# Shaping a nanobody against an antibiotic biosynthesis monooxygenase

The target is an antibiotic biosynthesis monooxygenase from Roseobacteraceae.

Target sequence: MSQTQNIIAEIVTFRLTEGSDPQAFVAAARAIEPMLHAGGHTLSRTLSRDADGLWTDHIIWTSAEAAKAMAEKIMSAPDAAPMMQMIDPEGVVMRHAEIFHLQE

Starting nanobody, numbered sequentially along the chain: QLQLVESGGGLVQPGGSLRLSCEASGFDFSLVWMGWYRQAPGKQRELVAFIYAGGATNYADSVKGRFTISRDNAKNTVYLQMNSLRPEDTAIYYCAAWTLEDGRLDLYWGKGTPVTVSS

Structure prediction before any mutation:
Amino acid sequence: MSQTQNIIAEIVTFRLTEGSDPQAFVAAARAIEPMLHAGGHTLSRTLSRDADGLWTDHIIWTSAEAAKAMAEKIMSAPDAAPMMQMIDPEGVVMRHAEIFHLQE
Amino acid sequence: QLQLVESGGGLVQPGGSLRLSCEASGFDFSLVWMGWYRQAPGKQRELVAFIYAGGATNYADSVKGRFTISRDNAKNTVYLQMNSLRPEDTAIYYCAAWTLEDGRLDLYWGKGTPVTVSS
């Protein structure tokens, strides 16, 4: 029996810097979509914000290796700069979790 | 383990210059995004400049043309050259680094170096 199914949730929570425009942030976050989808390893991405202003970038990856490789690529990518500039670096949390069930 | 040590702050007259340094240790410097934030009394911390691991730079509009960020990977150090300083540049300047270790994104802050611009 396959233990992992090789599907990984990457969950990043953060707040924006004071005065950042949410729609400008969404545009900046979308700028990395071509990089995220290169190679076919990204299954989905959801970007959401709760009532208290906490954002969640939730990405489903085909494998932990794909998630790790992309995170490293983003660290050097100029296209990620506009997005990263709007994120309050204090309080950023990134988690990776195996997906045990996904219902359509 | 990552450590960030800022230096170079001080008192300077309007129009003067200062060069801030931030030495980083304990990790692969080539995988680090580093930058400077500042916080004036009673204000929120704000981005000043970032330099990405690939060398690209980004600046707050308020400092474009006056401040230059650079990095020296051989010395694990990021610099902020601040020219044409104005009283509104008065703040505590913090070095920041975003690192990726074992699939975790971590943020580190220095303790800050104060800059005062006044007559």

All structures and binding outcomes here come from computation, with nothing measured.

## CDR1 and the end of CDR3

Does W33E bring about stronger binding than the starting design?

Result: No, predicted binding weakens sharply. The binder's Trp33, in CDR1, rests against target Met84, and with glutamate there the complex cannot be placed reliably. A charged side chain is probably a poor substitute for a broad ring beside methionine.

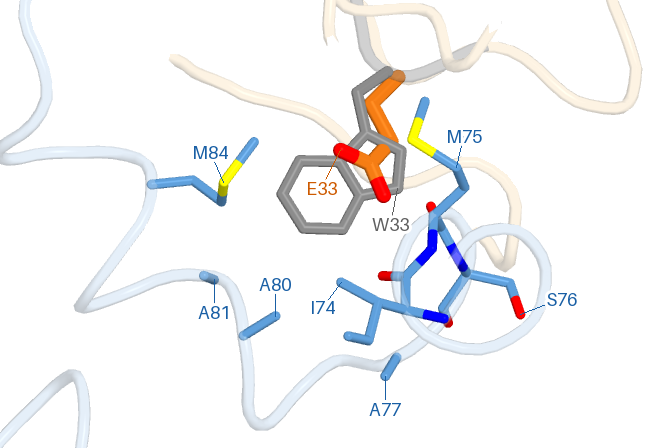
W33E overlaid on the earlier pose near target Met75 and Met84, with the old side chain gray, the new one orange and target residues blue. Dashes in these pictures mark polar contacts in a single prediction; some don't hold up in repeat predictions, and the text doesn't count them.

How does L107E change binding to the target?

Result: It greatly boosts predicted binding, making this variant the running best. In CDR3, Leu107 lies against target Glu90, while Glu107 only grazes target Gly91. Other contacts rearrange, with binder Leu31 reaching target Glu72 and binder Trp98 trading target Val92 for Glu90. A polar residue may suit this edge, but the contacts do not explain so large a gain.

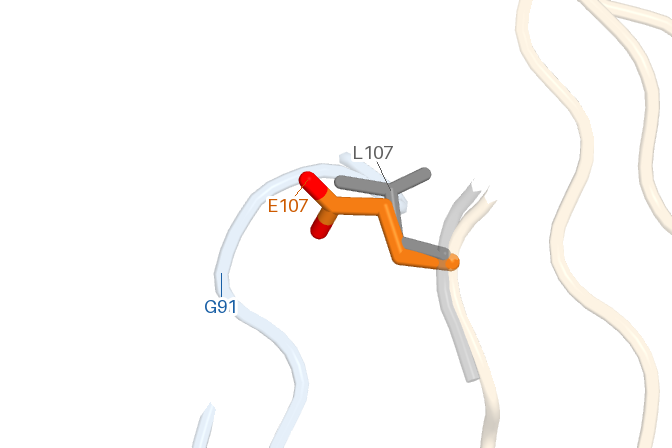
L107E beside target Gly91, with the old binder overlaid on the new pose.

## The loops around target Met75

Would Y52W make a stronger or weaker binder?

Result: Neither; predicted binding is comparable, so Tyr52 stays. This CDR2 tyrosine hydrogen-bonds to the target's Ile74 backbone and touches its Met75, Ser76, Ala81 and Met84. Tryptophan moves the bond to Met75 and also covers target Ala77 and Ala80, without evident benefit.

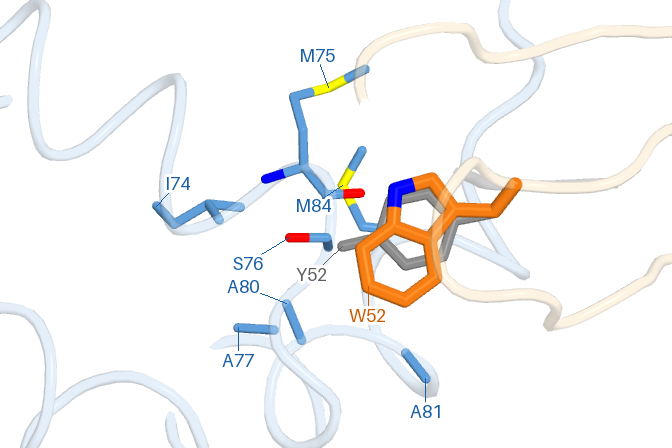
Y52W among target Ile74, Met75, Ala81 and Met84.

Is the L100F variant an improvement over the running best?

Result: No, it is predicted to be a large step backward. In CDR3, Leu100 meets target Ala71, Glu72 and Met75; phenylalanine exchanges Glu72 for target Met94. Binder Trp33 also loses target Pro89, and binder Phe50 loses target Thr17. The rigid ring may be bulky enough to disturb the wider fit.

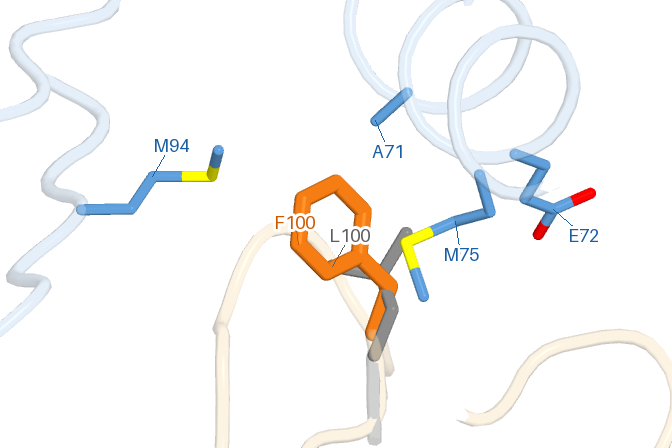
L100F with target Ala71, Glu72, Met75 and Met94.

Does Y52F + L100D + D102G enhance binding?

Result: No, it greatly reduces computed binding, and no dependable pose emerges. The swaps remove the hydroxyl of binder Tyr52, put a charge where Leu100 touches target Met75, and eliminate Asp102's salt bridge to target Lys68. Any of these could contribute.

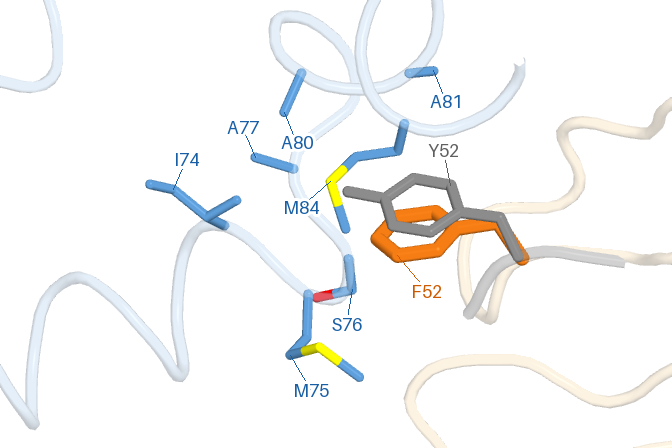
Y52F overlaid on the earlier pose near target Ile74, Met75 and Ala81.

Does L105F give stronger binding than the running best?

Result: No; predicted binding is about the same, and the swap is set aside. Leucine and phenylalanine at this CDR3 position both contact target Met75 and Val92, suggesting that either hydrophobic shape serves.

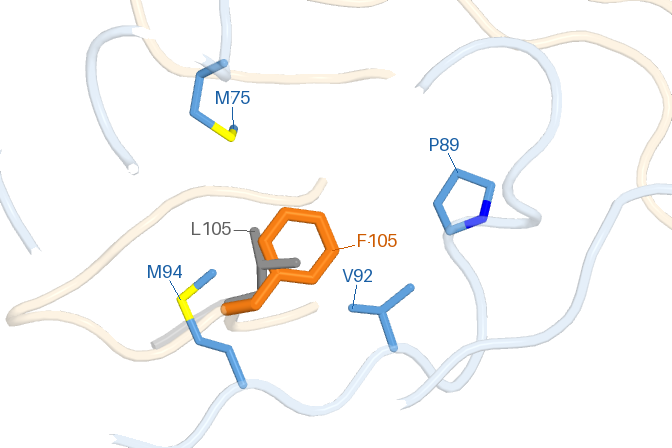
L105F near target Met75, Pro89 and Val92.

What does G54S do to binding?

Result: It erodes predicted binding. Gly54 in CDR2 only brushes target Met75 and Ser76, whereas serine settles against Ser76. Farther away, the binder's framework Tyr37 loses its hydrogen bonds to target Asp88 and the Glu90 backbone. Even a small side chain here may nudge the binder out of position.

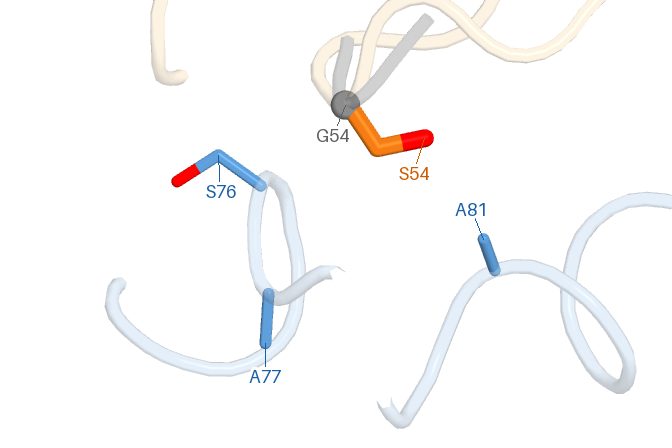
G54S beside target Ser76, Ala77 and Ala81.

## The hydrophobic face of CDR3

Would W98F + L100I + L105F yield a stronger or weaker binder?

Result: Stronger, by prediction, and all three swaps join the running best. Binder Phe98 keeps tryptophan's contacts with target Pro89 and Glu90 but gives up its hydrogen bond to the Pro89 backbone. Ile100 trades target Glu72 for Met94, Phe105 trades target Met75 for Pro89, and the binder's Glu107 gains a hydrogen bond to the target's Gly91 backbone.

These hydrophobic shapes may fit better as a set. L105F is neutral alone, and no single swap can take the credit.

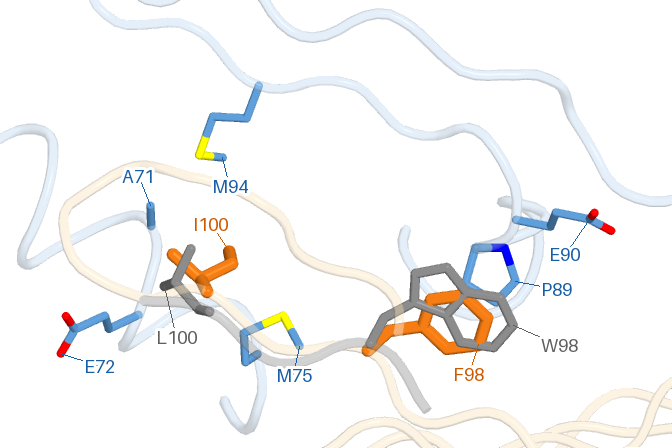
L100I and W98F with target Ala71, Met75, Pro89, Glu90 and Met94.

## CDR2 and CDR3 along the target backbone

Does Y52L + N58L + G103Q improve on the running best?

Result: No, it is a major predicted setback. Beforehand, binder Tyr52 hydrogen-bonds to the target backbone at Ile74 and Ala77, binder Asn58 does so at Gln85, and the backbone of binder Gly103 bonds to target His96. The variant has no trustworthy pose. Leucine side chains cannot form hydrogen bonds, which may matter, but the cause is not isolated.

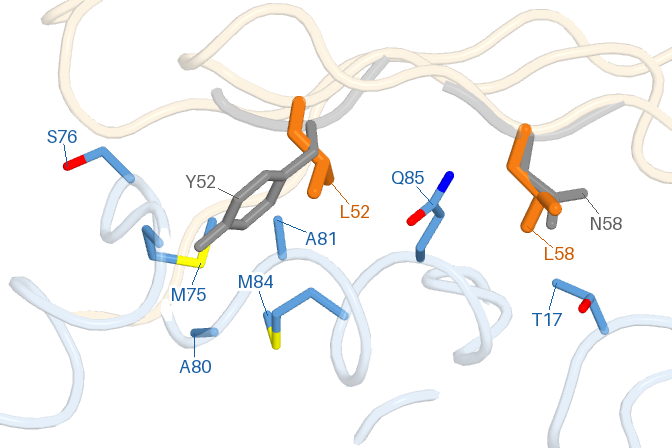
Y52L and N58L overlaid on the earlier pose near target Thr17, Met84 and Gln85.

Is binding enhanced by Y52F + G103F + E107G?

Result: No, modelled binding drops steeply. The binder shifts, and its Phe52 lacks tyrosine's hydrogen bonds. Phe103 leans on target Lys68 and His96 without glycine's backbone bond, while Gly107 bonds to the target backbone at Pro89, replacing glutamate's link to Gly91. The new contacts apparently cannot offset the disruption.

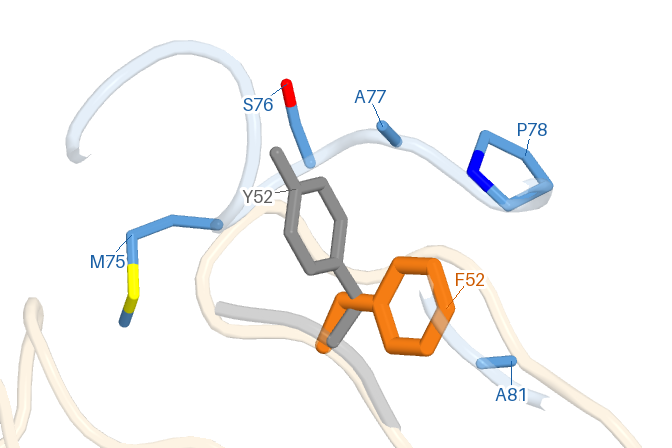
Y52F near target Ser76, Pro78 and Ala81, with the old binder overlaid on the new pose.

Does T57I bring about stronger binding?

Result: No; computed binding roughly matches the running best, which keeps Thr57. This CDR2 position hydrogen-bonds to target Gln85 through its backbone before and after, probably explaining why the side chain matters little.

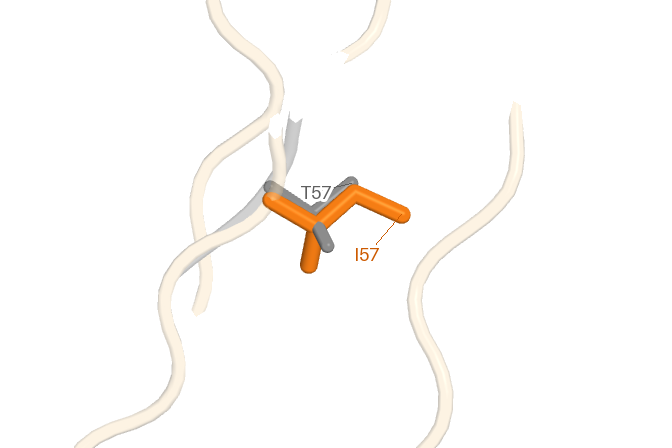
T57I, with no target residue near enough to be drawn.

How does Y52F + A53I + F98W affect binding?

Result: It weakens predicted binding. Binder Phe52 again lacks tyrosine's hydrogen bonds, and Ile53 touches target Met75 where alanine touches Ser76. Trp98 recovers its bond to the target's Pro89 backbone, but binder Phe105 loses Pro89 and Glu107 loses its bond to target Gly91. Restoring a hydrogen bond need not help the whole interface.

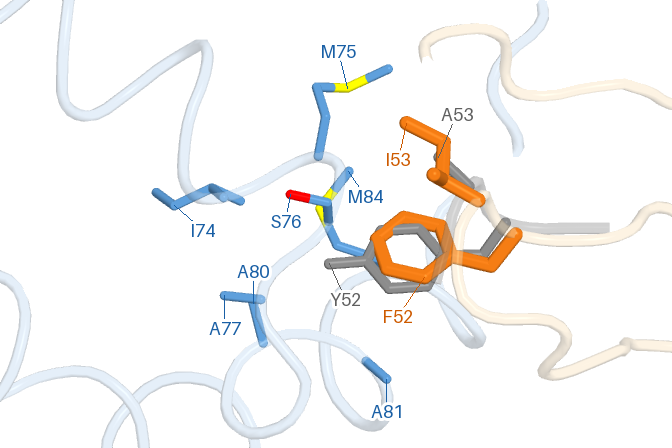
Y52F and A53I near target Met75, Ser76, Ala81 and Met84.

With F98V + G103W, would the binder be stronger or weaker?

Result: Weaker, according to the prediction. The smaller Val98 keeps target Pro89 but loses Glu90. Trp103 spreads over target Ala64, Lys68 and His96, without glycine's backbone bond to His96. Either loss could outweigh the added surface.

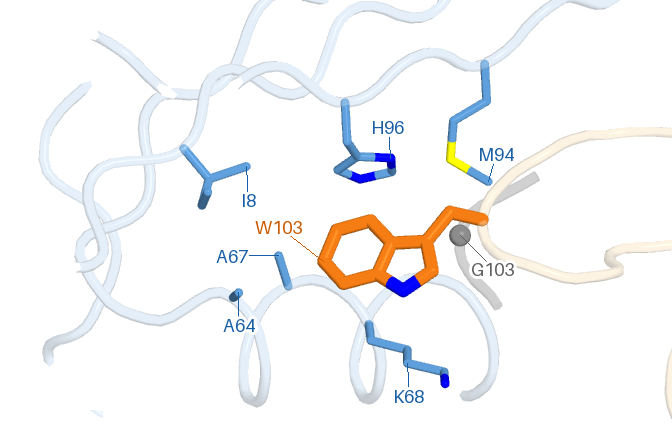
G103W beside target Ala64, Lys68 and His96.

## Around target Pro89

Is F105Y + E107D an improvement over the running best?

Result: No, it is predicted to be on par and is not kept. Binder Tyr105 retains target Val92 and replaces packing against Pro89 with a hydrogen bond to its backbone. The shorter Asp107 loses the bond to target Gly91 and finds no lasting partner. Gain and loss may cancel.

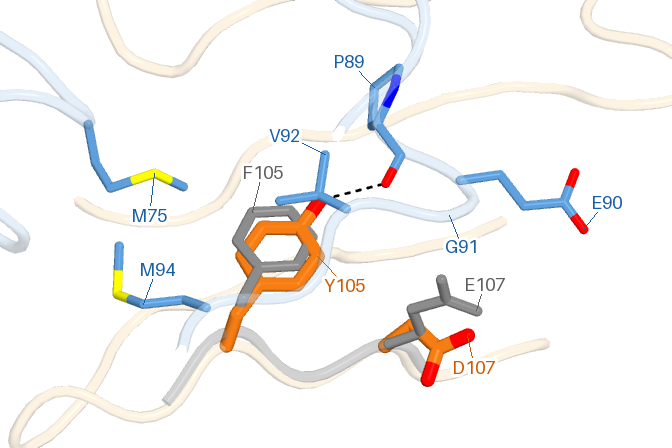
F105Y and E107D near target Pro89, Gly91 and Val92.

Does W33V + F50M + E107T enhance binding?

Result: No, it severely reduces expected binding. Binder Trp33 spans target Met75, Met84, Ile87 and Pro89, while valine reaches only Met75. In CDR2, Met50 keeps target Pro89 but loses phenylalanine's contacts with Thr17 and Gln85, and Thr107 drops the bond to target Gly91. Removing both rings probably leaves this largely hydrophobic surface poorly covered.

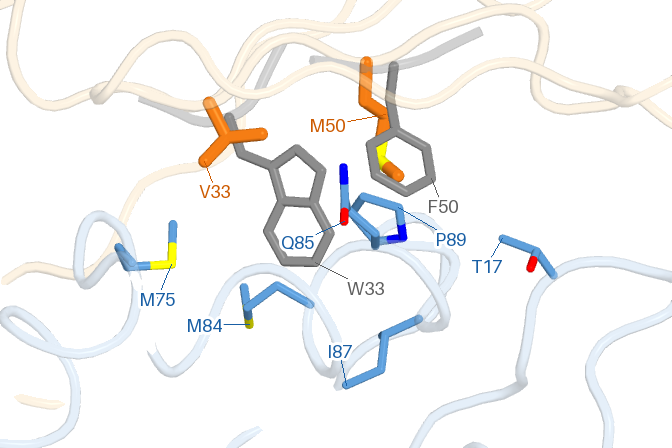
F50M and W33V with target Thr17, Met75, Met84 and Pro89.

## Facing target Met75, Gln85 and His96

How does T99L change binding?

Result: It leaves predicted binding essentially as is, so Thr99 stays. Either residue at this CDR3 position merely skims target Met75. Binder Ile100 picks up target Glu72 and binder Phe105 picks up Met75, to no clear advantage.

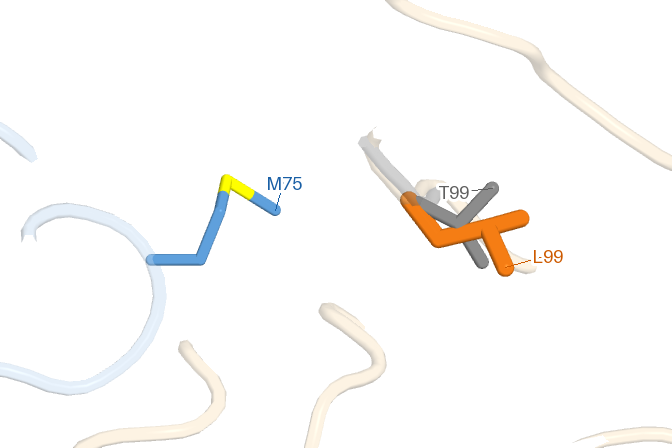
T99L beside target Met75.

Would T57Q produce a stronger or weaker binder?

Result: Neither; modelled binding is comparable, and the swap is dropped. Like threonine and isoleucine, the binder's glutamine bonds to target Gln85 through its backbone.

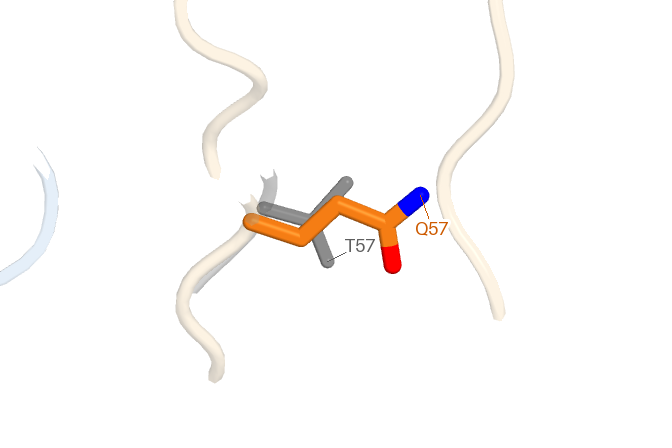
T57Q, with no target residue within drawing distance.

Is Y52L + G103L an improvement over the running best?

Result: Yes, it is a predicted improvement, and both swaps are kept. Binder Leu52 gives up tyrosine's hydrogen bonds and sits against target Ala81, Met84 and Gln85. Leu103 adds packing against target Lys68 and His96 while preserving the backbone bond to His96, which the aromatic replacements lose. Binder Asn58 gains a hydrogen bond to target Thr17, although binder Asp102 loses its salt bridge to Lys68.

Neither swap is tested alone. Since Y52L also appears in the poorly performing Y52L + N58L + G103Q, that setback more likely involves Leu58, Gln103 or the combination.

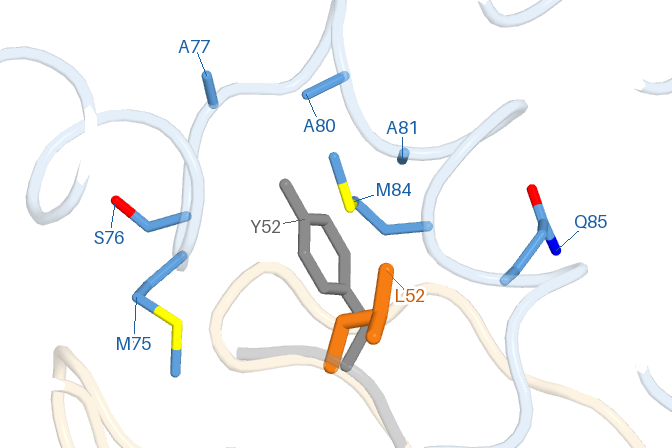
Y52L near target Ala81, Met84 and Gln85.

## What the target wants from a binder

The best design overall carries Y52L + W98F + L100I + G103L + L105F + E107's parent swap, L107E. It is predicted to bind far better than the start, with a confidently modelled interface.

Final sequence: QLQLVESGGGLVQPGGSLRLSCEASGFDFSLVWMGWYRQAPGKQRELVAFILAGGATNYADSVKGRFTISRDNAKNTVYLQMNSLRPEDTAIYYCAAFTIEDLRFDEYWGKGTPVTVSS

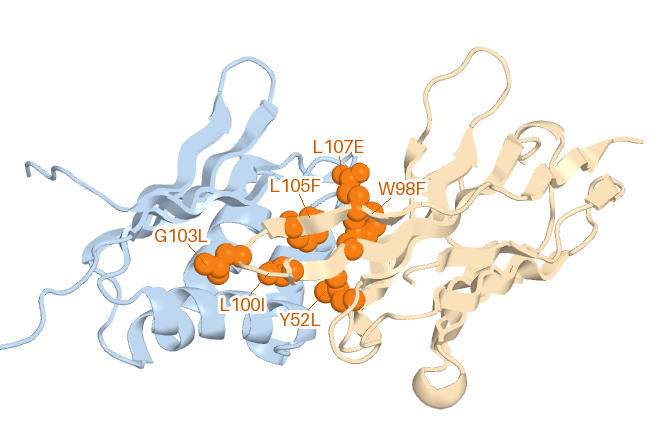
The final complex, with the target pale blue, the binder pale orange and side chains that differ from the start as orange spheres.

The predictions favor hydrophobic cover over the target's Met75, Met84 and Pro89, supplied in large part by the binder's aromatic Trp33 and Phe50. In CDR3, they favor phenylalanines at 98 and 105 around target Pro89, an aliphatic residue at 100, and leucine at 103 with its backbone bond to target His96 intact. Leu103 earns its place jointly with Leu52 in CDR2.

Around that core, they favor polar binder residues. Glutamate over leucine at 107 is the one gain traced to a single swap. The binder's Tyr37 and Asn58 supply hydrogen bonds, and its Arg45 forms a salt bridge with target Glu90. Positions 57 and 99 tolerate the replacements tried.

On the binder, the predictions argue against glutamate at 33, serine in place of Gly54 and phenylalanine at 100. Less certainly, because the swaps come in groups, they disfavor valine at 33 or 98, phenylalanine at 52, leucine at 58, aspartate at 100, and glutamine or aromatic rings at 103.